User: How can a nanobody grip a site that mixes exposed backbone, oily side chains and flexible charges? The target is a Bacteroidota thioredoxin.

Target sequence: MKKILFLLLTVFTVSTACSHTPKSSVEVAQAEGSKVIHLTEAEFLQKVYDYKKNPDEWVFAGDKPAIVDFYATWCGPCRQVAPILEELAKEYDGKIVIYKIDTDKEQGLAAAFGIRSIPTILFIPQQGKPQVAQGALPKEELKKAIDEFLLGGK

Starting nanobody: QVQLVESGGGLVQAGGSLRLSCTASGRTSGLYSMAWFRQAPGKERDRVSAIMLGNGKTWYHDSVKGRFTISRDNAKNTVYLQMNSLKPEDTAVYYCAASRTINPTKESEYQYWGQGTQVTVSS

Modelled complex:
Amino acid sequence: MKKILFLLLTVFTVSTACSHTPKSSVEVAQAEGSKVIHLTEAEFLQKVYDYKKNPDEWVFAGDKPAIVDFYATWCGPCRQVAPILEELAKEYDGKIVIYKIDTDKEQGLAAAFGIRSIPTILFIPQQGKPQVAQGALPKEELKKAIDEFLLGGK
Amino acid sequence: QVQLVESGGGLVQAGGSLRLSCTASGRTSGLYSMAWFRQAPGKERDRVSAIMLGNGKTWYHDSVKGRFTISRDNAKNTVYLQMNSLKPEDTAVYYCAASRTINPTKESEYQYWGQGTQVTVSS
Repeated sequence: MKKILFLLLTVFTVSTACSHTPKSSVEVAQAEGSKVIHLTEAEFLQKVYDYKKNPDEWVFAGDKPAIVDFYATWCGPCRQVAPILEELAKEYDGKIVIYKIDTDKEQGLAAAFGIRSIPTILFIPQQGKPQVAQGALPKEELKKAIDEFLLGGK
Repeated sequence: QVQLVESGGGLVQAGGSLRLSCTASGRTSGLYSMAWFRQAPGKERDRVSAIMLGNGKTWYHDSVKGRFTISRDNAKNTVYLQMNSLKPEDTAVYYCAASRTINPTKESEYQYWGQGTQVTVSS
């Protein structure tokens, strides 16, 4: 009896090992280690701004400057800016907070803020009113807004 | 990087109407609100009306409520001010302004300004 069965074992192990790319593991680990905080509308009211209680006056609930990323999972430019915001959330940890809001799940919140295109990014200083940017911004522009508007403000 | 161009000013008799237009060009994505301000001779520049570009919510100064209507055409990056039942005290240079600030109310919260258009209401 020839042990032809042993040749089949070597083929399986090599092929299977190569198909488990680090990319999937890195993406899962990155999501689990993310510093960007997902918000529902209820959490936005508590942590950022209760626009139902204060419809005519900006009242920031946070204790640090913040960024809010209004996005959707199908949005290509949103996916381009997302990893940049993850990097910045780690880089500016303890100085700013970065949130994201899925506009498909939080339609009432998106409507109340007049979100008409995505991504829409709010820059929320500790004092004063937020500023809005739309579209996928490069990291250099996002860092400039953080350093000059969020952290350089009075 | 945002330019605003007003048009539609002129001379009109009291009780008449004018329609102002303001077209934005350049990096207009991310503009949150557009507004009309006016400055009469010897007076400070005051906000007359504003519109939130995302949902069309409007604001009017009490002196113009019921007479003026602000509107938008987002496809053309244009806002309009329909001015009806004009009075001599409406005589001013009218300025278009635009803002990236959430819920702007003060002149200092508007980053972009047009050159202005004269409106003169004769008695």

Advisor: It must cover the oily parts while replacing the hydrogen bonds that polar groups lose with water. All structures and binding changes here are computed predictions, not observations. Numbering runs sequentially along each chain, without an antibody scheme. Each round modifies the incumbent, the best design so far.

User: Binder Arg100, in CDR3, pairs backbones with target Val132. Is aspartate in its place likely to make the binder stickier?

Advisor: No, it is predicted to be far less sticky, so the starting design stays. No reliable pose emerges, leaving the cause unclear.

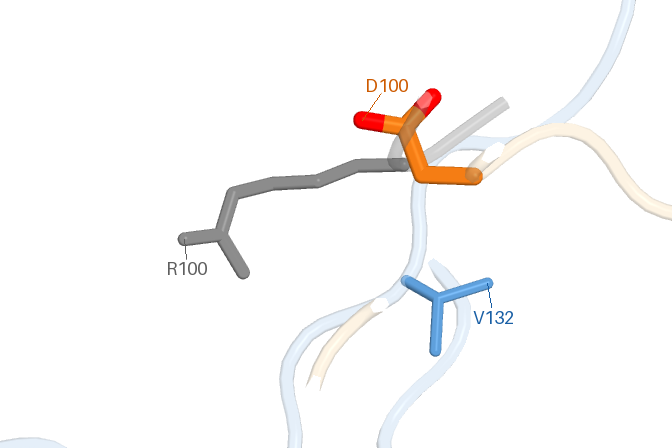
Aspartate in place of Arg100 near target Val132, with the old side chain gray, the new orange and the target blue. Only one of the repeated predictions is pictured each time, with dashes for its possible hydrogen bonds; the discussion ignores those that don't recur across predictions.

User: Binder Ile102 rests against target Trp58, Leu122, Pro130 and Val132, pairing backbones with Pro130. What does valine in its place do?

Advisor: It strengthens predicted binding and is carried forward. Valine keeps the backbone bond and the packing on Trp58 and Pro130. Despite touching less, the smaller side chain may fit more comfortably.

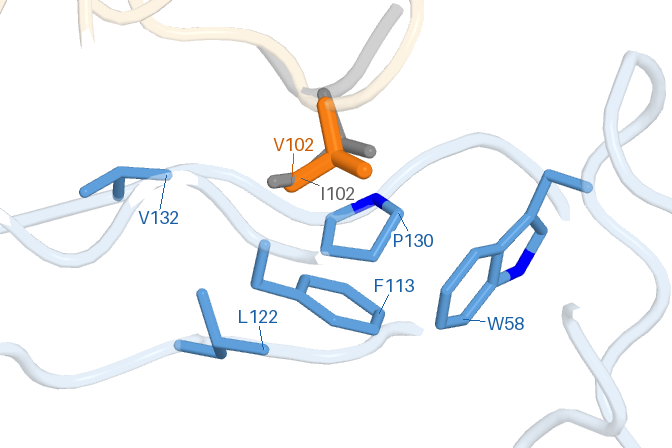
Valine in place of Ile102, with target Trp58, Phe113, Leu122, Pro130 and Val132.

User: Binder Tyr32, in CDR1, leans on target Val132. Going by predicted binding, is a variant with arginine there worth synthesizing?

Advisor: No, it is expected to bind worse. Arginine still reaches Val132, but the binder shifts, parting its Met52 from target Phe113 and its Asn55 from target Gly114. An aromatic ring may seat it better.

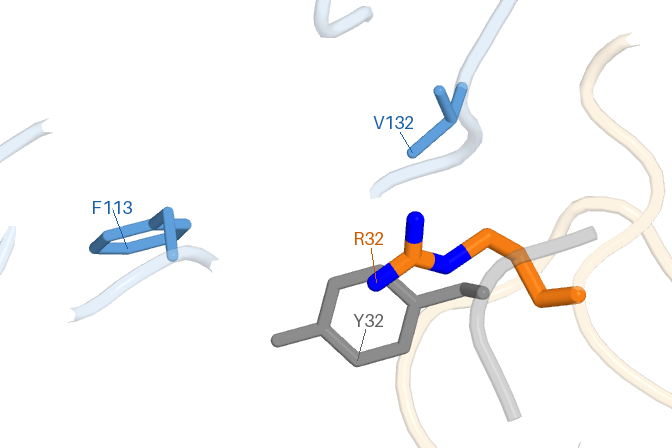
Arginine in place of Tyr32, with target Phe113 and Val132.

User: Binder Ser29 grazes target Gln134, and binder Met52 lies against target Phe113. Is weaker binding expected with glycine in place of Ser29 and asparagine in place of Met52?

Advisor: No, better binding is expected, and both join the incumbent. Gly29 still grazes Gln134, while Asn52 only brushes Phe113 and Gly114. These contacts don't explain the gain, and neither change can be credited alone.

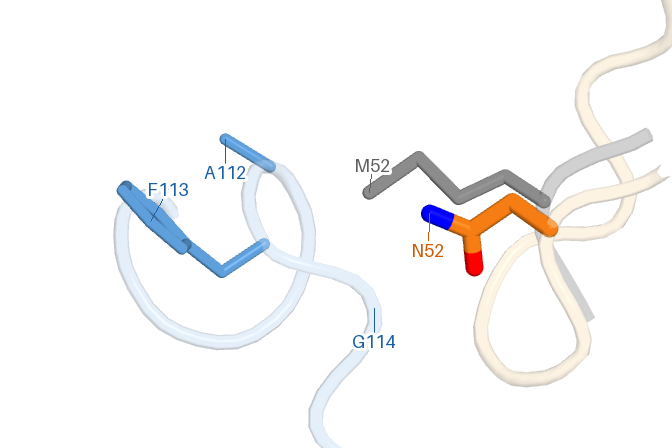
Asparagine in place of Met52, with target Ala112, Phe113 and Gly114.

User: In CDR2, Gly54 skims target Gly114 and Arg116, while Asn55 rests on Gly114 and hydrogen-bonds to the target backbone at Ala111 and Ala112. With phenylalanine in place of Gly54 and tyrosine in place of Asn55, is binding more or less avid?

Advisor: Far less avid, by prediction. Both rings meet Gly114, and Phe54 also reaches target Val132, but the asparagine's bonds vanish and binder Arg72 nears the likewise positive Arg116. Either ring may be too bulky for this turn.

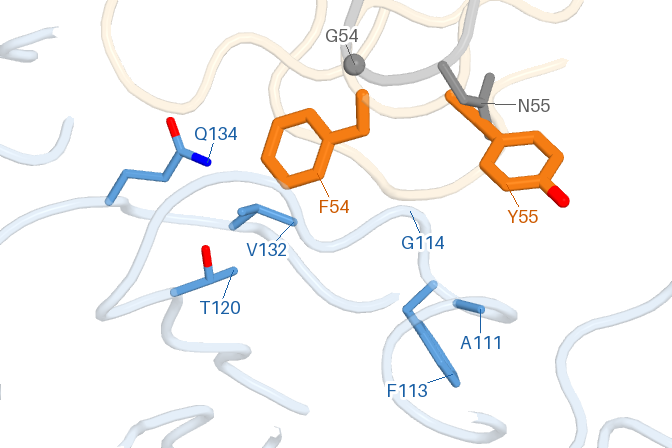
Phenylalanine and tyrosine in place of Gly54 and Asn55 near target Ala111, Gly114 and Val132, with the old binder overlaid on the new pose.

User: Binder Leu53 lies along target Arg116. Evaluate alanine in its place: better, worse or equivalent?

Advisor: A worse binder, as modelled. Alanine hardly reaches Arg116, and binder Arg72 again approaches that positive charge. Leucine probably helps by covering the hydrocarbon stretch of the target arginine.

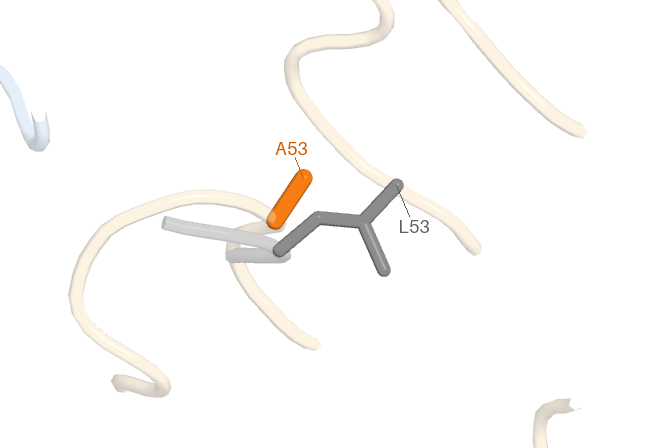
Alanine in place of Leu53, with the old binder overlaid on the new pose.

User: Is aspartate in place of binder Asn55, which bonds to target Ala111 and Ala112, likely to make it stickier?

Advisor: No, far less sticky is the prediction. Aspartate finds no lasting contact and the pose moves, separating binder Tyr32 from target Val132 and binder Thr105 from target Lys129. Asparagine's amide can donate hydrogen bonds to backbone carbonyls and a carboxylate cannot, which plausibly explains the loss.

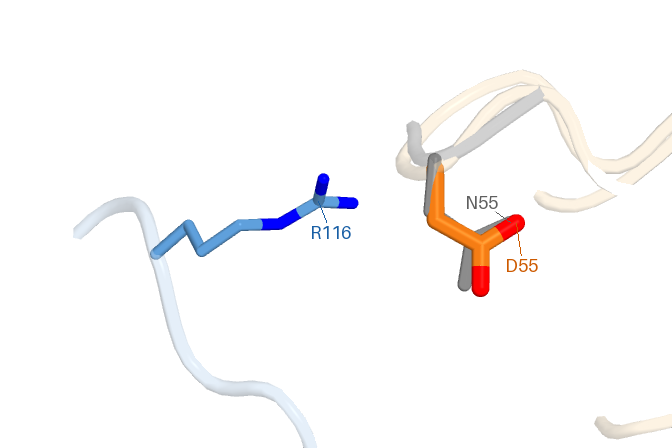
Aspartate in place of Asn55 near target Arg116, with the old binder overlaid on the new pose.

User: Binder Leu31 and Arg100 bond through their backbones to target Arg116 and Val132, respectively. What do glutamate in place of Leu31 and phenylalanine in place of Arg100 do?

Advisor: They weaken computed binding. Both bonds survive and the ring meets target Phe6 and Gln131, but binder Gly30 loses its backbone bond to target Gln134. The added packing apparently falls short, though the two changes' effects can't be separated.

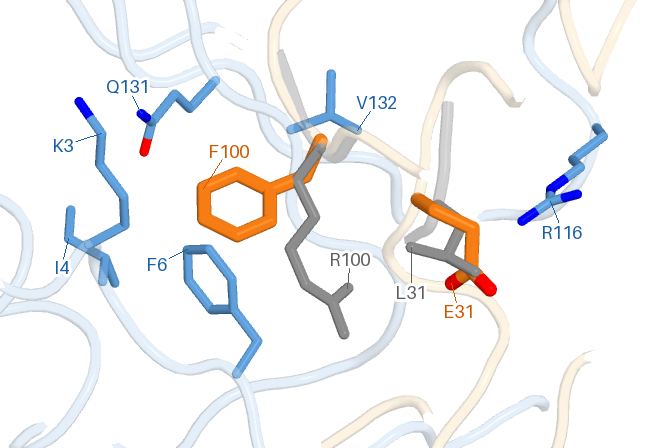
Glutamate and phenylalanine in place of Leu31 and Arg100 near target Phe6, Arg116, Gln131 and Val132, with the old binder overlaid on the new pose.

User: Binder Val102 sits against target Pro130 and bonds to its backbone. Is a variant with glutamate there worth synthesizing?

Advisor: No, it is predicted to bind far worse, with no dependable pose. Pushing a charge into this oily patch probably costs too much lost hydration.

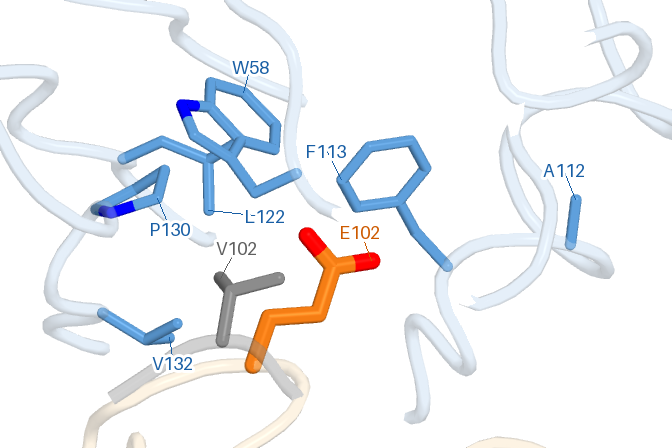
Glutamate in place of Val102, laid onto the earlier pose near target Trp58, Phe113, Leu122 and Pro130.

User: Is weaker binding predicted with glutamine in place of binder Asn55, the partner of target Ala111, Ala112 and Gly114?

Advisor: Yes, weaker binding is predicted. Glutamine keeps the hydrogen bonds but not the Gly114 packing, and binder Tyr32 leaves target Val132. The amide seems suitable, but its extra reach may displace the loop.

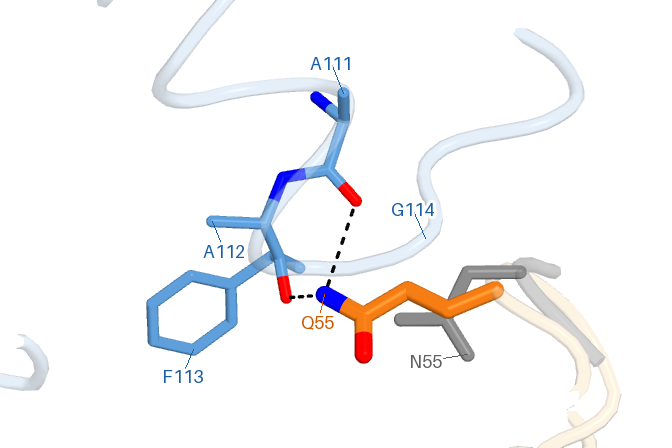
Glutamine in place of Asn55, with target Ala111 through Gly114.

User: With serine in place of binder Gly54, which just skims target Gly114 and Arg116, is binding more or less avid?

Advisor: Much less avid, as modelled. Serine hydrogen-bonds to both, but the pose changes and binder Asn55 loses its hold on target Ala111, Ala112 and Gly114. The turn may need glycine's small size or backbone freedom.

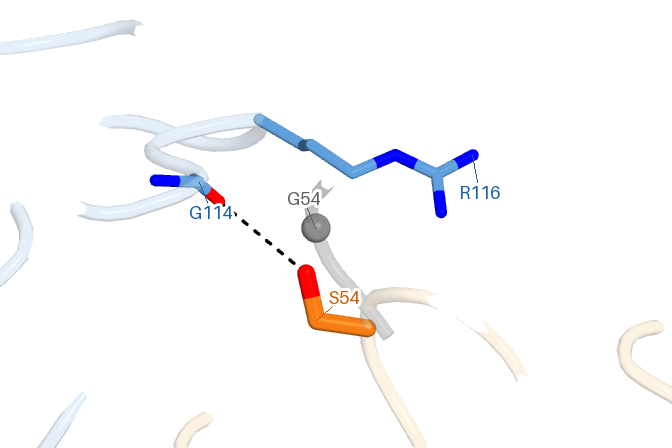
Serine in place of Gly54, with target Gly114 and Arg116.

User: Binder Leu53 covers target Arg116, and binder Thr105 hydrogen-bonds to target Lys129. Evaluate glutamine in place of Leu53 with glycine in place of Thr105.

Advisor: A far worse binder, by prediction. Gln53 makes a backbone bond to Arg116 instead of covering it, Gly105 scarcely meets Lys129, and binder Tyr32 slips off target Val132. Any of these losses could contribute.

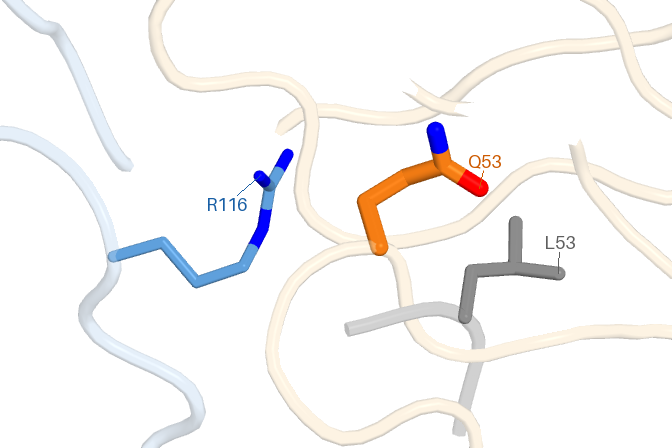
Glutamine in place of Leu53, with target Arg116.

User: Binder Asn103 bonds through its backbone to target Lys129. Is leucine in its place likely to be stickier?

Advisor: Yes, it is predicted to be far stickier, and this round gives a new incumbent. Leucine keeps that bond and settles against target Tyr49, Glu57 and Trp58. Covering this largely aromatic surface probably outweighs losing the bond between binder Gly30 and target Gln134.

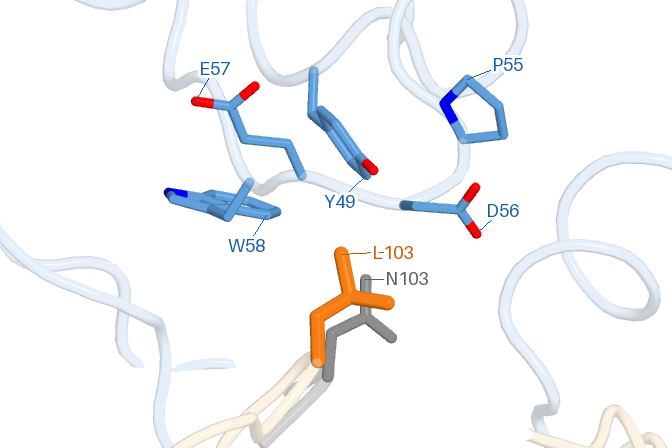
Leucine in place of Asn103, with target Tyr49 and Pro55 through Trp58.

User: What does phenylalanine in place of binder Tyr32, which leans on target Val132, do to binding?

Advisor: Nothing notable; computed binding holds about steady, and the incumbent keeps tyrosine. Phenylalanine also meets Val132, suggesting that the ring matters more than the hydroxyl.

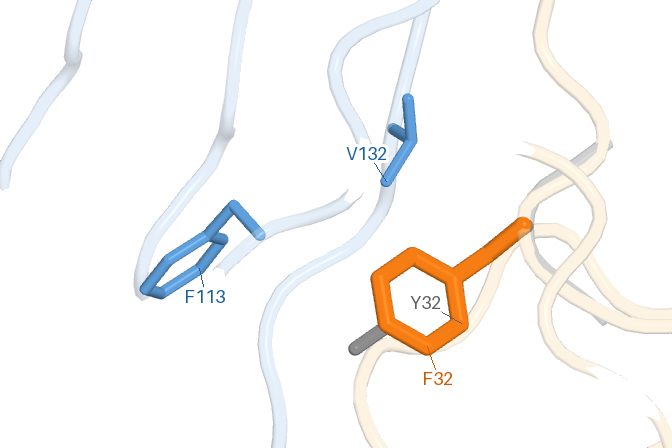
Phenylalanine in place of Tyr32, with target Phe113 and Val132.

User: Binder Gly30 brushes target Val132 through Gln134, while binder Thr101 rests on target Lys129 and hydrogen-bonds to Gln131. Is leucine in place of Gly30, with glutamine in place of Thr101, worth synthesizing?

Advisor: No, far worse binding is expected. Leu30 merely grazes Val132, and Gln101 has only glancing contact with Lys129 through Gln131. Losing threonine's close fit may be responsible, but so may replacing the glycine.

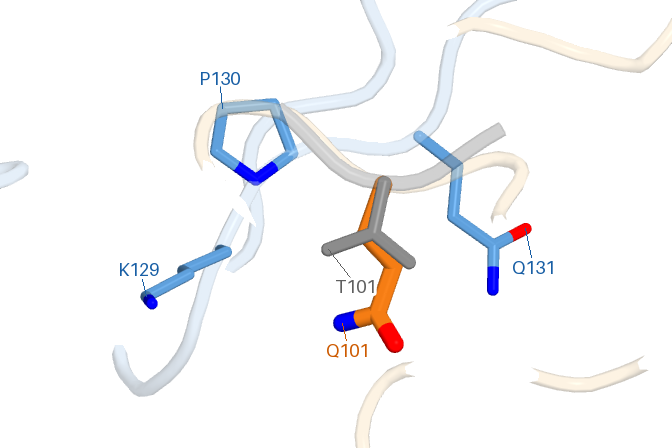
Glutamine in place of Thr101, with target Lys129, Pro130 and Gln131.

User: Binder Glu109 lies against target Lys129 in a salt bridge. Is weaker binding expected with glutamine there?

Advisor: Yes, weaker binding is expected. Glutamine still touches the lysine and hydrogen-bonds to it. Since the shape is so similar, the missing negative charge is the likely cause.

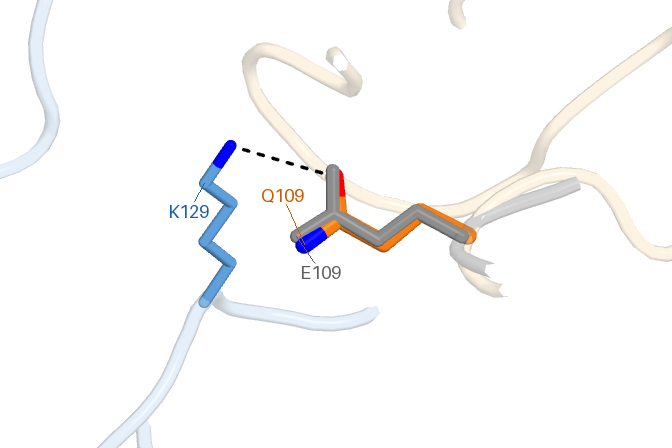
Glutamine in place of Glu109, with target Lys129.

User: Binder Leu103 covers target Tyr49, Glu57 and Trp58, with a backbone bond to Lys129. With methionine in its place, is binding more or less avid?

Advisor: Apparently neither; predicted binding is about unchanged, so leucine stays. Methionine keeps those contacts and adds target Asp56, while binder Val102 loses touch with Trp58. Either hydrophobic side chain seems to serve.

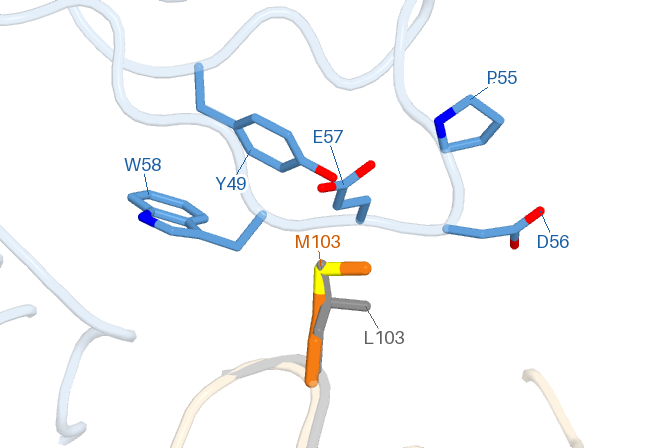
Methionine in place of Leu103, with target Tyr49 and Pro55 through Trp58.

User: Which design comes out best?

Advisor: The incumbent with glycine in place of Ser29, asparagine in place of Met52, valine in place of Ile102 and leucine in place of Asn103. It is predicted to bind far better than the start, with a confidently modelled interface.

Final sequence: QVQLVESGGGLVQAGGSLRLSCTASGRTGGLYSMAWFRQAPGKERDRVSAINLGNGKTWYHDSVKGRFTISRDNAKNTVYLQMNSLKPEDTAVYYCAASRTVLPTKESEYQYWGQGTQVTVSS

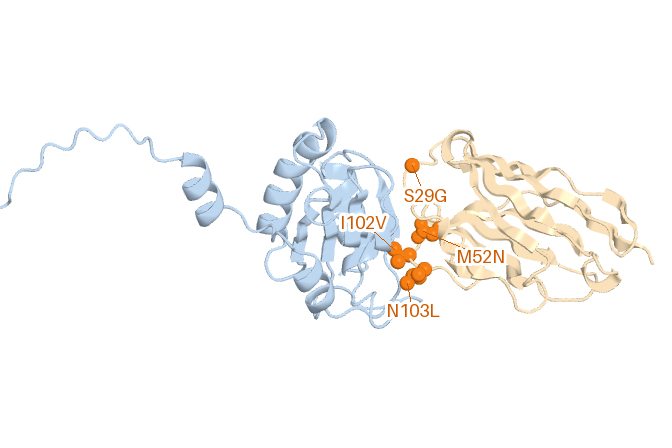
The final complex, with the target pale blue, the binder pale orange and the changed side chains as orange spheres.

User: What does this target want from a binder?

Advisor: The predictions favor a CDR3 that pairs backbones with target Pro130 and Val132, carrying compact, nonpolar valine at 102 and leucine or methionine at 103 against target Tyr49 and Trp58. They favor keeping binder Arg100, and surrounding target Lys129 with binder Thr101, Thr105 and negatively charged Glu109.

In CDR1 they favor an aromatic ring at 32 against target Val132. In CDR2 they favor Leu53 along target Arg116, glycine at 54, and asparagine's short amide at 55 for the backbone of target Ala111 and Ala112. Binder Lys57 also forms a modelled salt bridge with target Asp56, though no round tests it.

They disfavor acids at binder positions 55, 100 and 102, arginine at 32, a shortened side chain at 53, a neutral amide at 109, and extra bulk at 54 or 55, even when it brings new contacts.